Designing a minibinder for a DinB family protein

The target is a DinB family protein from a Chloroflexota bacterium. Its site spans several helices and neighbouring loops, mixing charged and hydrophobic side chains.

Target sequence: MPDSPAFLAGRLQSEGEKTVAYFQALSPGSWDHQIYTDGSCWSVLEILTHFVATEQAFVVLIDDIISGGEGAPEGFDIDGYNEKEVARREGLSASALIDQFSTLRQQTCEQVSGLSETDLAKIGRHPFLGVAPLADIIKLIYRHNQIHLRDIRRIVPAGEN

Starting binder, 80 residues: MDREELLERLRALFEALEKLEDDTDGDDEDFDRALDELERENPGFRDFLHSFPVDASSRRRSSSSSGDDDFFGFRRRRRR

Predicted starting complex, target first:
């Protein structure tokens, strides 16, 4: 069954709310926990920074594909991009990043809810998935949040710090 | 296991999660357990996931791709 714009927007909304609630509930000491130590050394704060950067990037990607673009160029340096975008937001507070993510997620939800089923079938290139239907690219937006949050939950105790 | 095969398994996991989530509210515990099982059953998948979400892969060339455009190389300007 093809996914509907309403279904995808609903998933984005609910997973976005869970993501915001998770970060809002963190104690001040939790933000400095290092989650990734091989290659990039990202703390909880840097993962949230990454969410802000990628959410903005997804809005641009969706707009490109529905306008007839091909999406990401072949050979896109996703790792270099991620490092650069996290670094350029250094110094933003957790509360500012949460507000930015929440605002951007609302934009993504509005964008997706306004699509047609024909739009969801359009083909574009995602840097990780490769060439895929827009519907699959949109699903990755919230699955990407879930993967990182699982990694944080494995290190940061729930609700006790 | 090569990158393309790991990607196929990730897509299959996401499809299985969608079927499970049709009957639930997308429980975080269910997602985390499913992903943990996938990592346990597929040696190397953990390294693959770190490559995907963050710049953790030592196997990728991280050198010197110039980023003179914004995300995905999209231009900000309209036609003049």
């Amino acid at each position: 069954m093809p996914d509907s714009p309403a279904f995808l927007a609903g998933r984005l909304q609910s997973e976005g709310e869970k993501t915001v609630a998770y970060f809002q509930a963190l104690s001040p000491g939790s933000w400095d926990h290092q989650i990734y130590t091989d290659g990039s050394c990202w703390s909880v704060l840097e993962i949230l920074t990454h969410f802000v950067a990628t959410e903005q990037a997804f809005v641009v990607l969706i707009d490109d594909i529905i306008s007839g673009g091909e999406g990401a160029p072949e050979g896109f340096d996703i790792d270099g991009y991620n490092e650069k975008e996290v670094a350029r937001r250094e110094g933003l507070s957790a509360s500012a990043l949460i507000d930015q993510f929440s605002t951007l997620r609302q934009q993504t939800c509005e964008q997706v809810s306004g699509l047609s089923e024909t739009d969801l079938a359009k083909i574009g290139r995602h840097p990780f998935l490769g060439v895929a239907p827009l519907a699959d690219i949109i699903k990755l937006i919230y699955r990407h949040n879930q993967i990182h949050l699982r990694d944080i939950r494995r290190i940061v105790p729930a609700g006790e710090n | 296991m090569d990158r393309e095969e790991l990607l196929e398994r990730l897509r299959a996991l996401f499809e299985a999660l969608e079927k499970l989530e049709d009957d639930t509210d997308g429980d975080d515990e269910d997602f985390d357990r499913a992903l943990d099982e996938l990592e346990r059953e597929n040696p190397g998948f953990r390294d693959f996931l770190h490559s995907f979400p963050v710049d953790a892969s030592s196997r990728r060339r991280s050198s010197s791709s110039s980023g003179d455009d914004d995300f995905f190389g999209f231009r900000r300007r309209r036609r003049r």

All structures and changes in binding here are computed, not measured. Each round alters the baseline, the best design so far. Residues are the binder's unless marked as the target's.

1. Will Glu18 to Trp, Glu21 to Tyr and Phe52 to Trp let the binder engage the target more strongly? No, far less strongly, the prediction says. Originally, Glu18 pairs with target Lys139, Glu21 with target Arg11 and Arg143, and Phe52 rests against target Phe128, Leu140 and His144. The variant has no reliable placement, so the cause is unresolved.

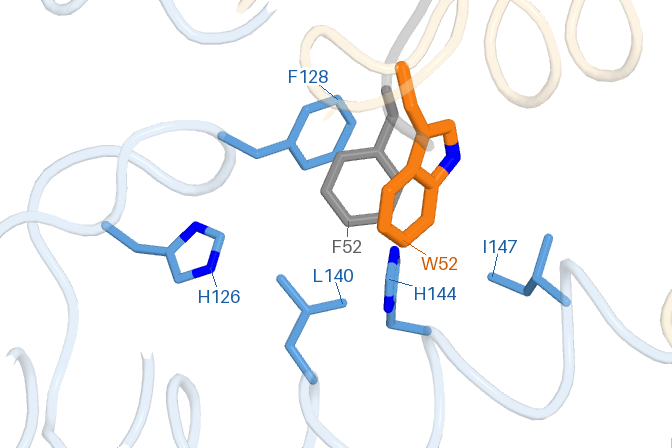
Phe52 to Trp near target Phe128, Leu140 and His144, with the old side chain gray, the new one orange and target residues blue. The close-ups each come from a single predicted structure, whose polar contacts are dashed; only those that persist from model to model count as bonds in the text.

2. Does the variant with Glu18 to Thr, Ser63 to Ala and Phe71 to Trp lose or gain affinity? Neither, as modelled. Thr18 trades the salt bridge to target Lys139 for a hydrogen bond to target Arg143. Position 63 stays unengaged, while Trp71 newly reaches target Phe76, Tyr81 and Pro127. Gains and losses may cancel.

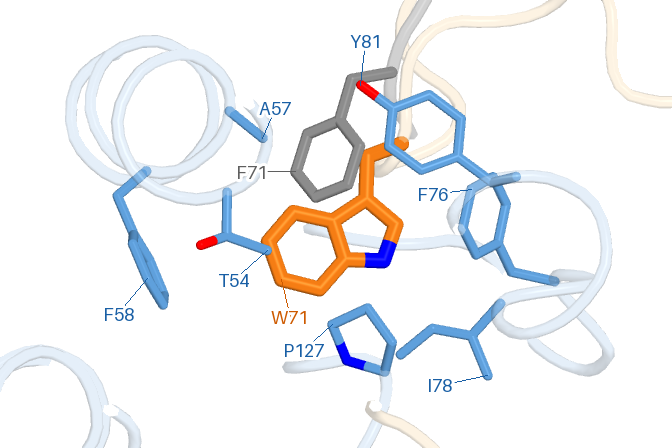
Phe71 to Trp near target Phe76, Tyr81 and Pro127.

3. Should Asp32 to Leu and Phe74 to Asp leave binding intact, or change it? Expect a change for the worse. Leu32 still touches target Arg150 but cannot keep the salt bridge to target Arg153, a plausible cause. Position 74 has no steady contact either way.

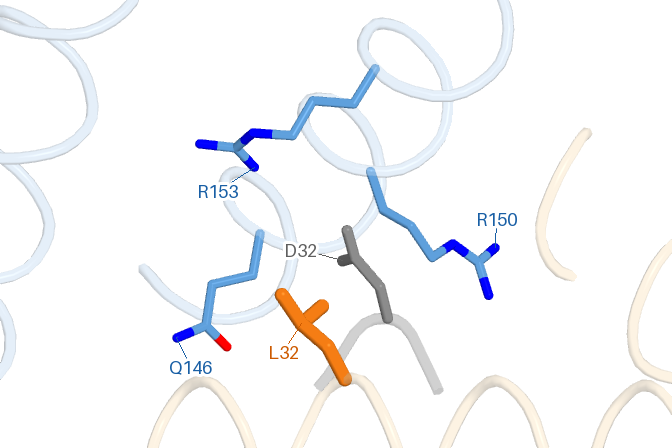
Asp32 to Leu near target Arg150 and Arg153.

4. Is binding better after Asp36 to Lys and Glu39 to Pro? No, it is predicted to be far worse, with no dependable pose. Both original acids, in helix 2, pair with target Arg150 and Arg154. Lysine probably repels these arginines, while proline removes a charge and may distort the helix.

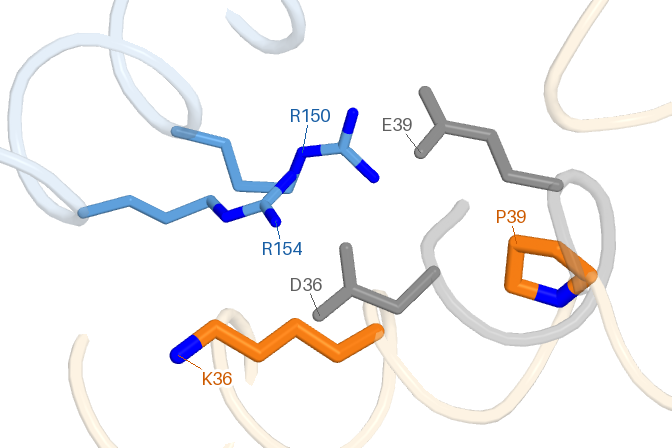
Asp36 to Lys and Glu39 to Pro near target Arg150 and Arg154.

5. What would you expect from Leu7 to Ala, Phe31 to Asn and Ser65 to Tyr? Expect weaker binding. Phe31 lies against target Gln146 and Ile147, whereas Asn31 only grazes the glutamine, suggesting lost hydrophobic cover. Position 7 moves from target Phe128 to target Leu129, and Tyr65 merely brushes target Asp77.

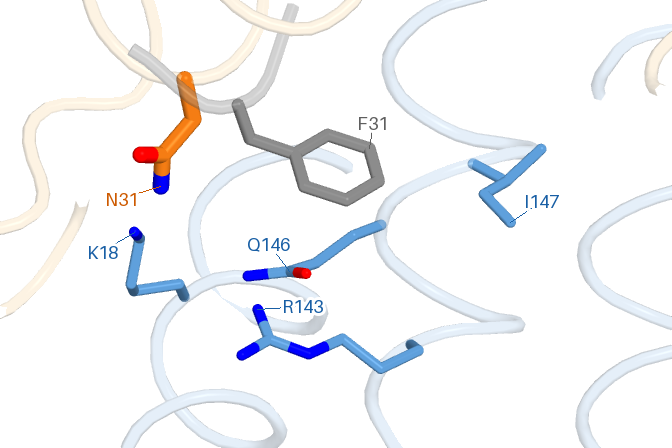
Phe31 to Asn near target Gln146 and Ile147.

6. Will Arg3 to Lys and Ser65 to Thr strengthen binding? No, predicted binding stays about the same. Both substitutions are conservative and peripheral: position 3 still skims target Phe128, and position 65 remains unengaged.

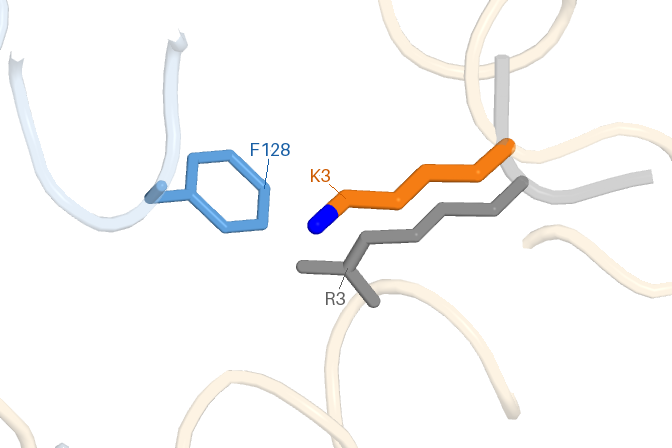
Arg3 to Lys near target Phe128.

7. Do Glu15 to Arg, Pro53 to Phe and Asp55 to Gly cost or add affinity? They add predicted affinity, and all enter the baseline. Pro53 touches target His148; Phe53 also reaches target Leu140, His144 and Ile147, and its backbone hydrogen-bonds to that same His148. Gly55 removes an acid beside target Asp79, while position 15 stays unengaged. Fuller packing and reduced repulsion may both help.

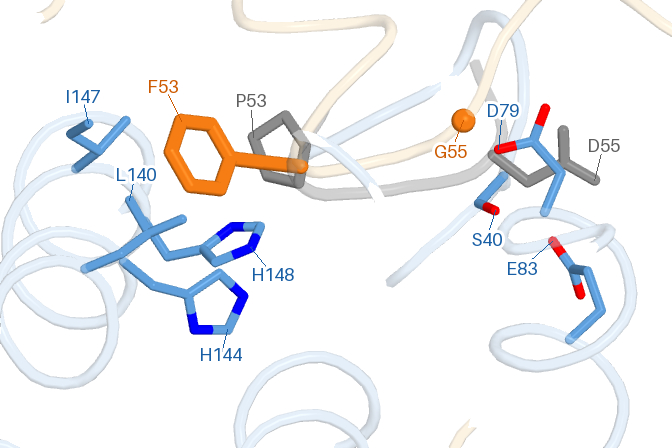
Pro53 to Phe and Asp55 to Gly near target Asp79, Leu140, His144, Ile147 and His148.

8. Should Phe31 to Trp, Glu39 to Asp and Phe52 to Asn preserve binding or alter it? Expect it to become much worse. Trp31 keeps its neighbours and adds a hydrogen bond to target Gln146's backbone. However, the shorter Asp39 loses target Arg154, and Asn52 retains target Phe128 but loses target His126 and Leu140. These losses probably outweigh the new bond.

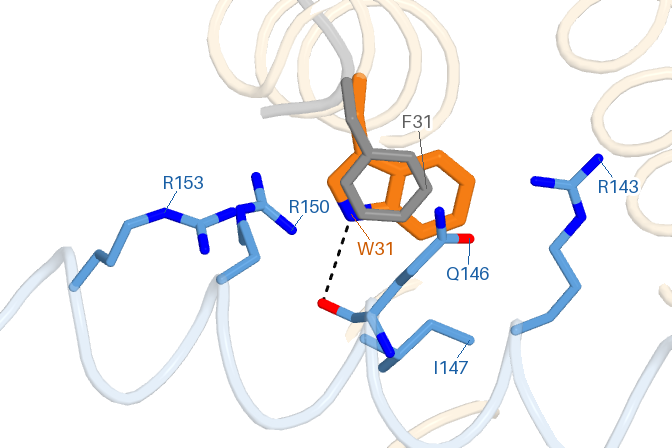
Phe31 to Trp near target Gln146 and Ile147.

9. Is binding better after Leu35 to Met, Ala56 to Val and Phe74 to Tyr? No, it is essentially unchanged in the prediction. Met35 covers target Ile147 and Arg150 as leucine does. Val56 drops a backbone hydrogen bond to target Asp79. Tyr74 leaves the patch around target Val60 and Leu61 where Phe74 now sits, though Phe71 gains contacts there, perhaps compensating.

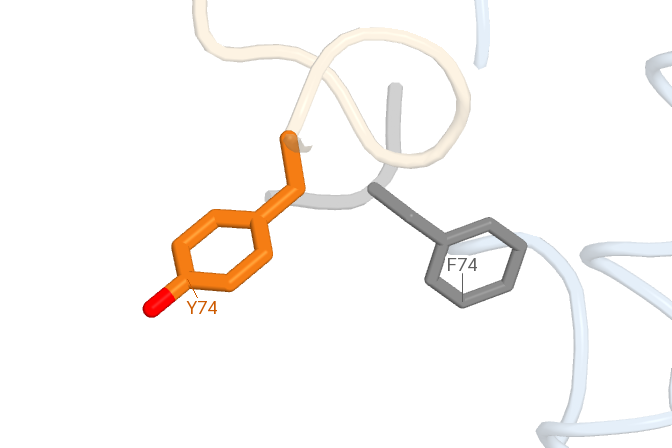
Phe74 to Tyr, with the old binder laid onto the new pose and no target residue close enough to draw.

10. What should follow from Gly26 to Asn and Asp36 to Leu? Expect much weaker binding. Position 26 loses only a glancing contact, but Leu36 cannot form salt bridges with target Arg150 and Arg154. Glu21 also loses its arginine partners. With round 4, this suggests position 36 needs an acid.

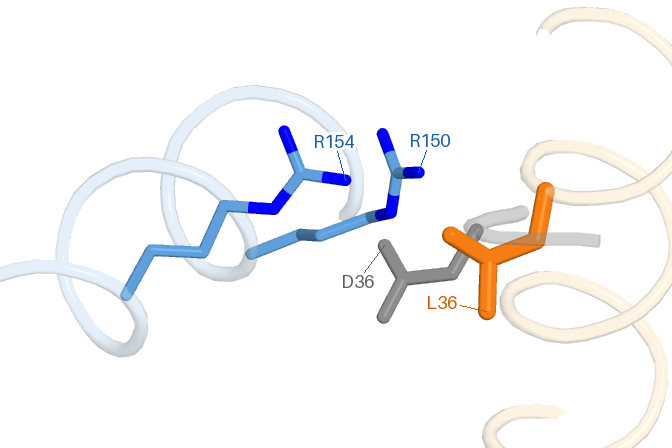
Asp36 to Leu near target Arg150 and Arg154.

11. Will Glu21 to Leu and Val54 to Gln make the binder hold more strongly? Yes, according to the prediction, and both join the baseline. The binder shifts, and position 21 exchanges salt bridges with target Arg11 and Arg143 for contact with target Asp136, Lys139 and Leu140. The backbones of Leu20 and Asp22 now hydrogen-bond to target Arg143. Gln54 keeps target Tyr36 but loses target Ser40. The new seating may explain the gain.

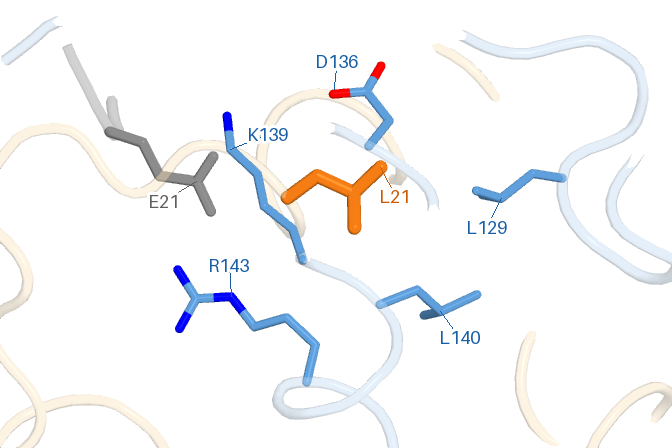
Glu21 to Leu near target Asp136, Lys139 and Leu140, with the old binder laid onto the new pose.

12. Does affinity rise or fall with Gly26 to Leu, Arg61 to Ile and Phe72 to Tyr? It falls sharply in the model. Neither Leu26 nor Ile61 contacts the target steadily, and Tyr72 trades neighbours including target Phe58 and Phe76 for target Tyr81. Asp23 and Asp28 lose salt bridges to target Arg143 and Arg11, respectively. Their loop may need glycine's flexibility, which round 10 also removes.

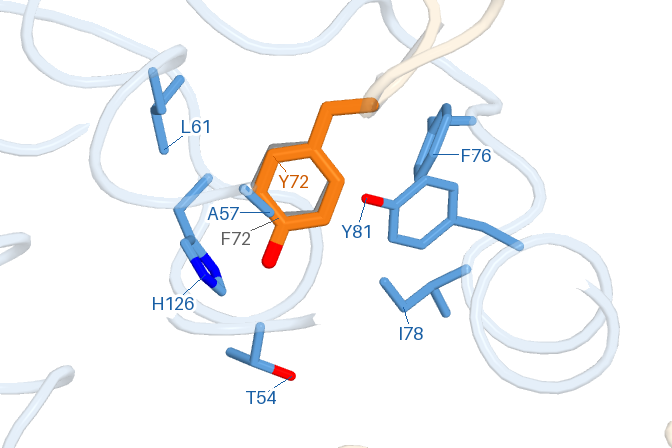
Phe72 to Tyr near target Leu61, Phe76 and Tyr81.

13. Should Leu21 to Lys and Asp68 to Glu leave binding intact? No, expect it to worsen. Lys21 abandons leucine's contacts, possibly repelled by target Lys139 and Arg143, and the neighbouring backbone bonds to that arginine disappear. Position 68 loses only a faint touch with target Arg88.

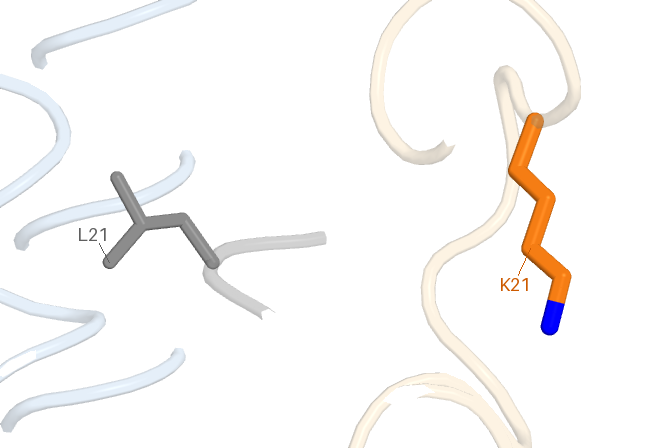
Leu21 to Lys, with the old binder laid onto the new pose and no target residue close enough to draw.

14. Is binding better after Asp32 to Tyr, Arg46 to Gln and Phe74 to Thr? No, it is computed to be worse. Gln46 removes a positive charge near target Arg150 and Arg154, but Thr74 leaves the patch around target Val60. Tyr32 touches target Gln146 and Arg150 while forfeiting the salt bridge to target Arg153, a loss shared with round 3.

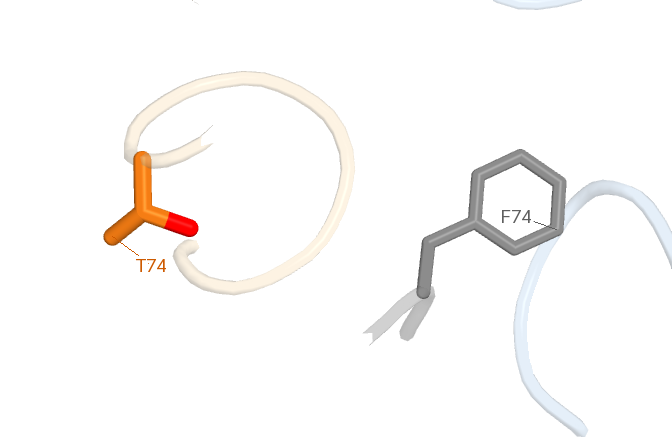
Phe74 to Thr, with the old binder laid onto the new pose and no target residue close enough to draw.

15. What would you expect from Phe48 to Tyr and Ala56 to Lys? Expect stronger binding; both pass into the baseline. Tyr48 stays against target Phe128 and adds a hydrogen bond to its backbone. Lys56 exchanges a backbone bond to target Asp79 for a salt bridge with target Asp38. Either new interaction could contribute.

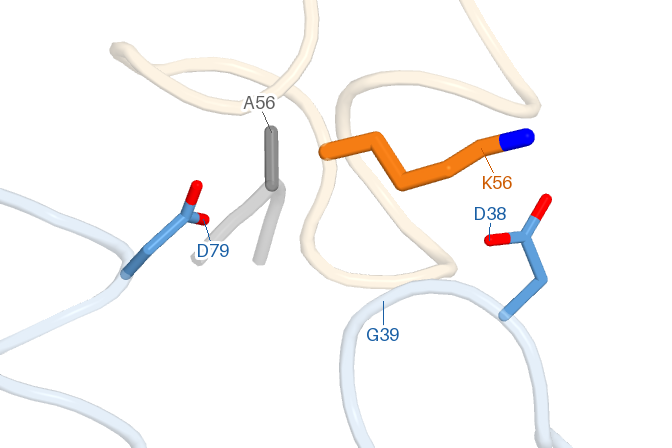
Ala56 to Lys near target Asp38, Gly39 and Asp79.

16. Will Arg11 to Gln and Asp22 to Glu tighten binding? No, it is predicted to be far weaker. Previously unengaged, position 11 now hydrogen-bonds to target Phe128's backbone. Glu22 gives up the backbone bond to target Arg143, pairing with target Lys139 but approaching the like-charged target Asp3. The shifted pose, in which Leu20 loses target Ile147, may fit less well.

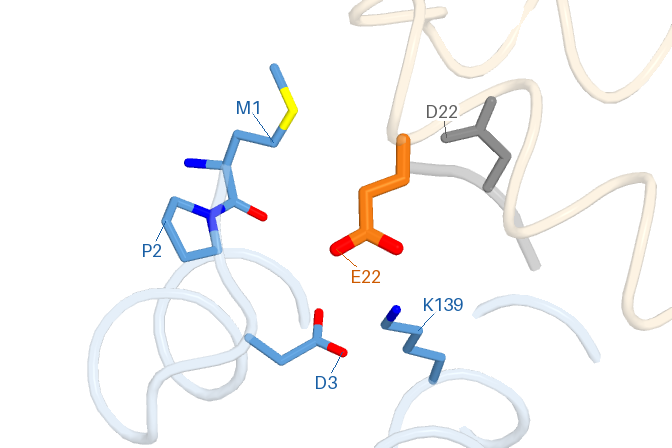
Asp22 to Glu near target Asp3 and Lys139.

17. Do Arg11 to Gln and Asp22 to Glu, together with Ser58 to Gly, gain or lose affinity? They lose heavily in the prediction. Gln11 bonds to the backbone of target Leu129 and Val131, but Glu22 loses target Arg143 and Gly58 loses target Asp79. Round 16 shows that the first pair alone suffices for a large predicted drop.

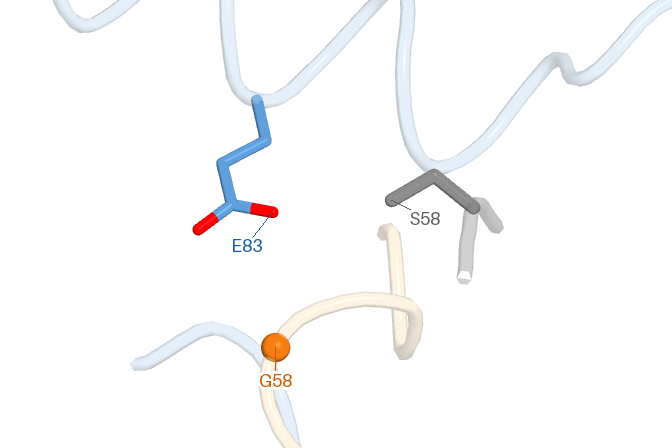
Ser58 to Gly near target Glu83, with the old binder laid onto the new pose.

The best design comes from round 15 and combines the substitutions of rounds 7, 11 and 15. It has a confidently modelled interface and is predicted to bind far better than the start.

Final binder: MDREELLERLRALFRALEKLLDDTDGDDEDFDRALDELERENPGFRDYLHSFFQGKSSRRRSSSSSGDDDFFGFRRRRRR

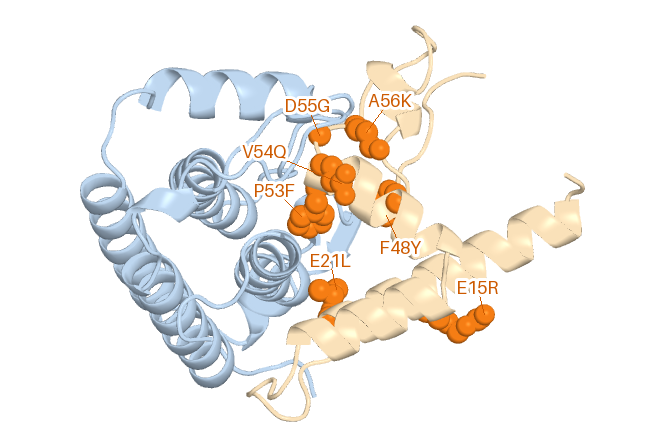
The final complex, with the target pale blue, the binder pale orange and side chains that differ from the start as orange spheres.

Because substitutions come in groups, individual preferences remain inferences. The predictions favor acids facing the target's arginines: Asp32, Asp36 and Glu39 opposite target Arg150, Arg153 and Arg154, and Asp23 and Asp28 opposite target Arg11 and Arg143. They favor hydrophobic side chains at 21, 31, 35, 52 and 53, with leucine at 21 and aromatic rings at 31, 52 and 53, covering the surface around target Phe128, Leu140 and Ile147. Tyr48 adds a hydrogen bond, and Lys56 complements target Asp38.

The predictions argue against removing helix 2's interface acids, putting small polar residues at 31 or 52, or placing lysine at 21. Disturbing Asp22 or Gly26 also looks risky, as does an acid at 55 beside target Asp79.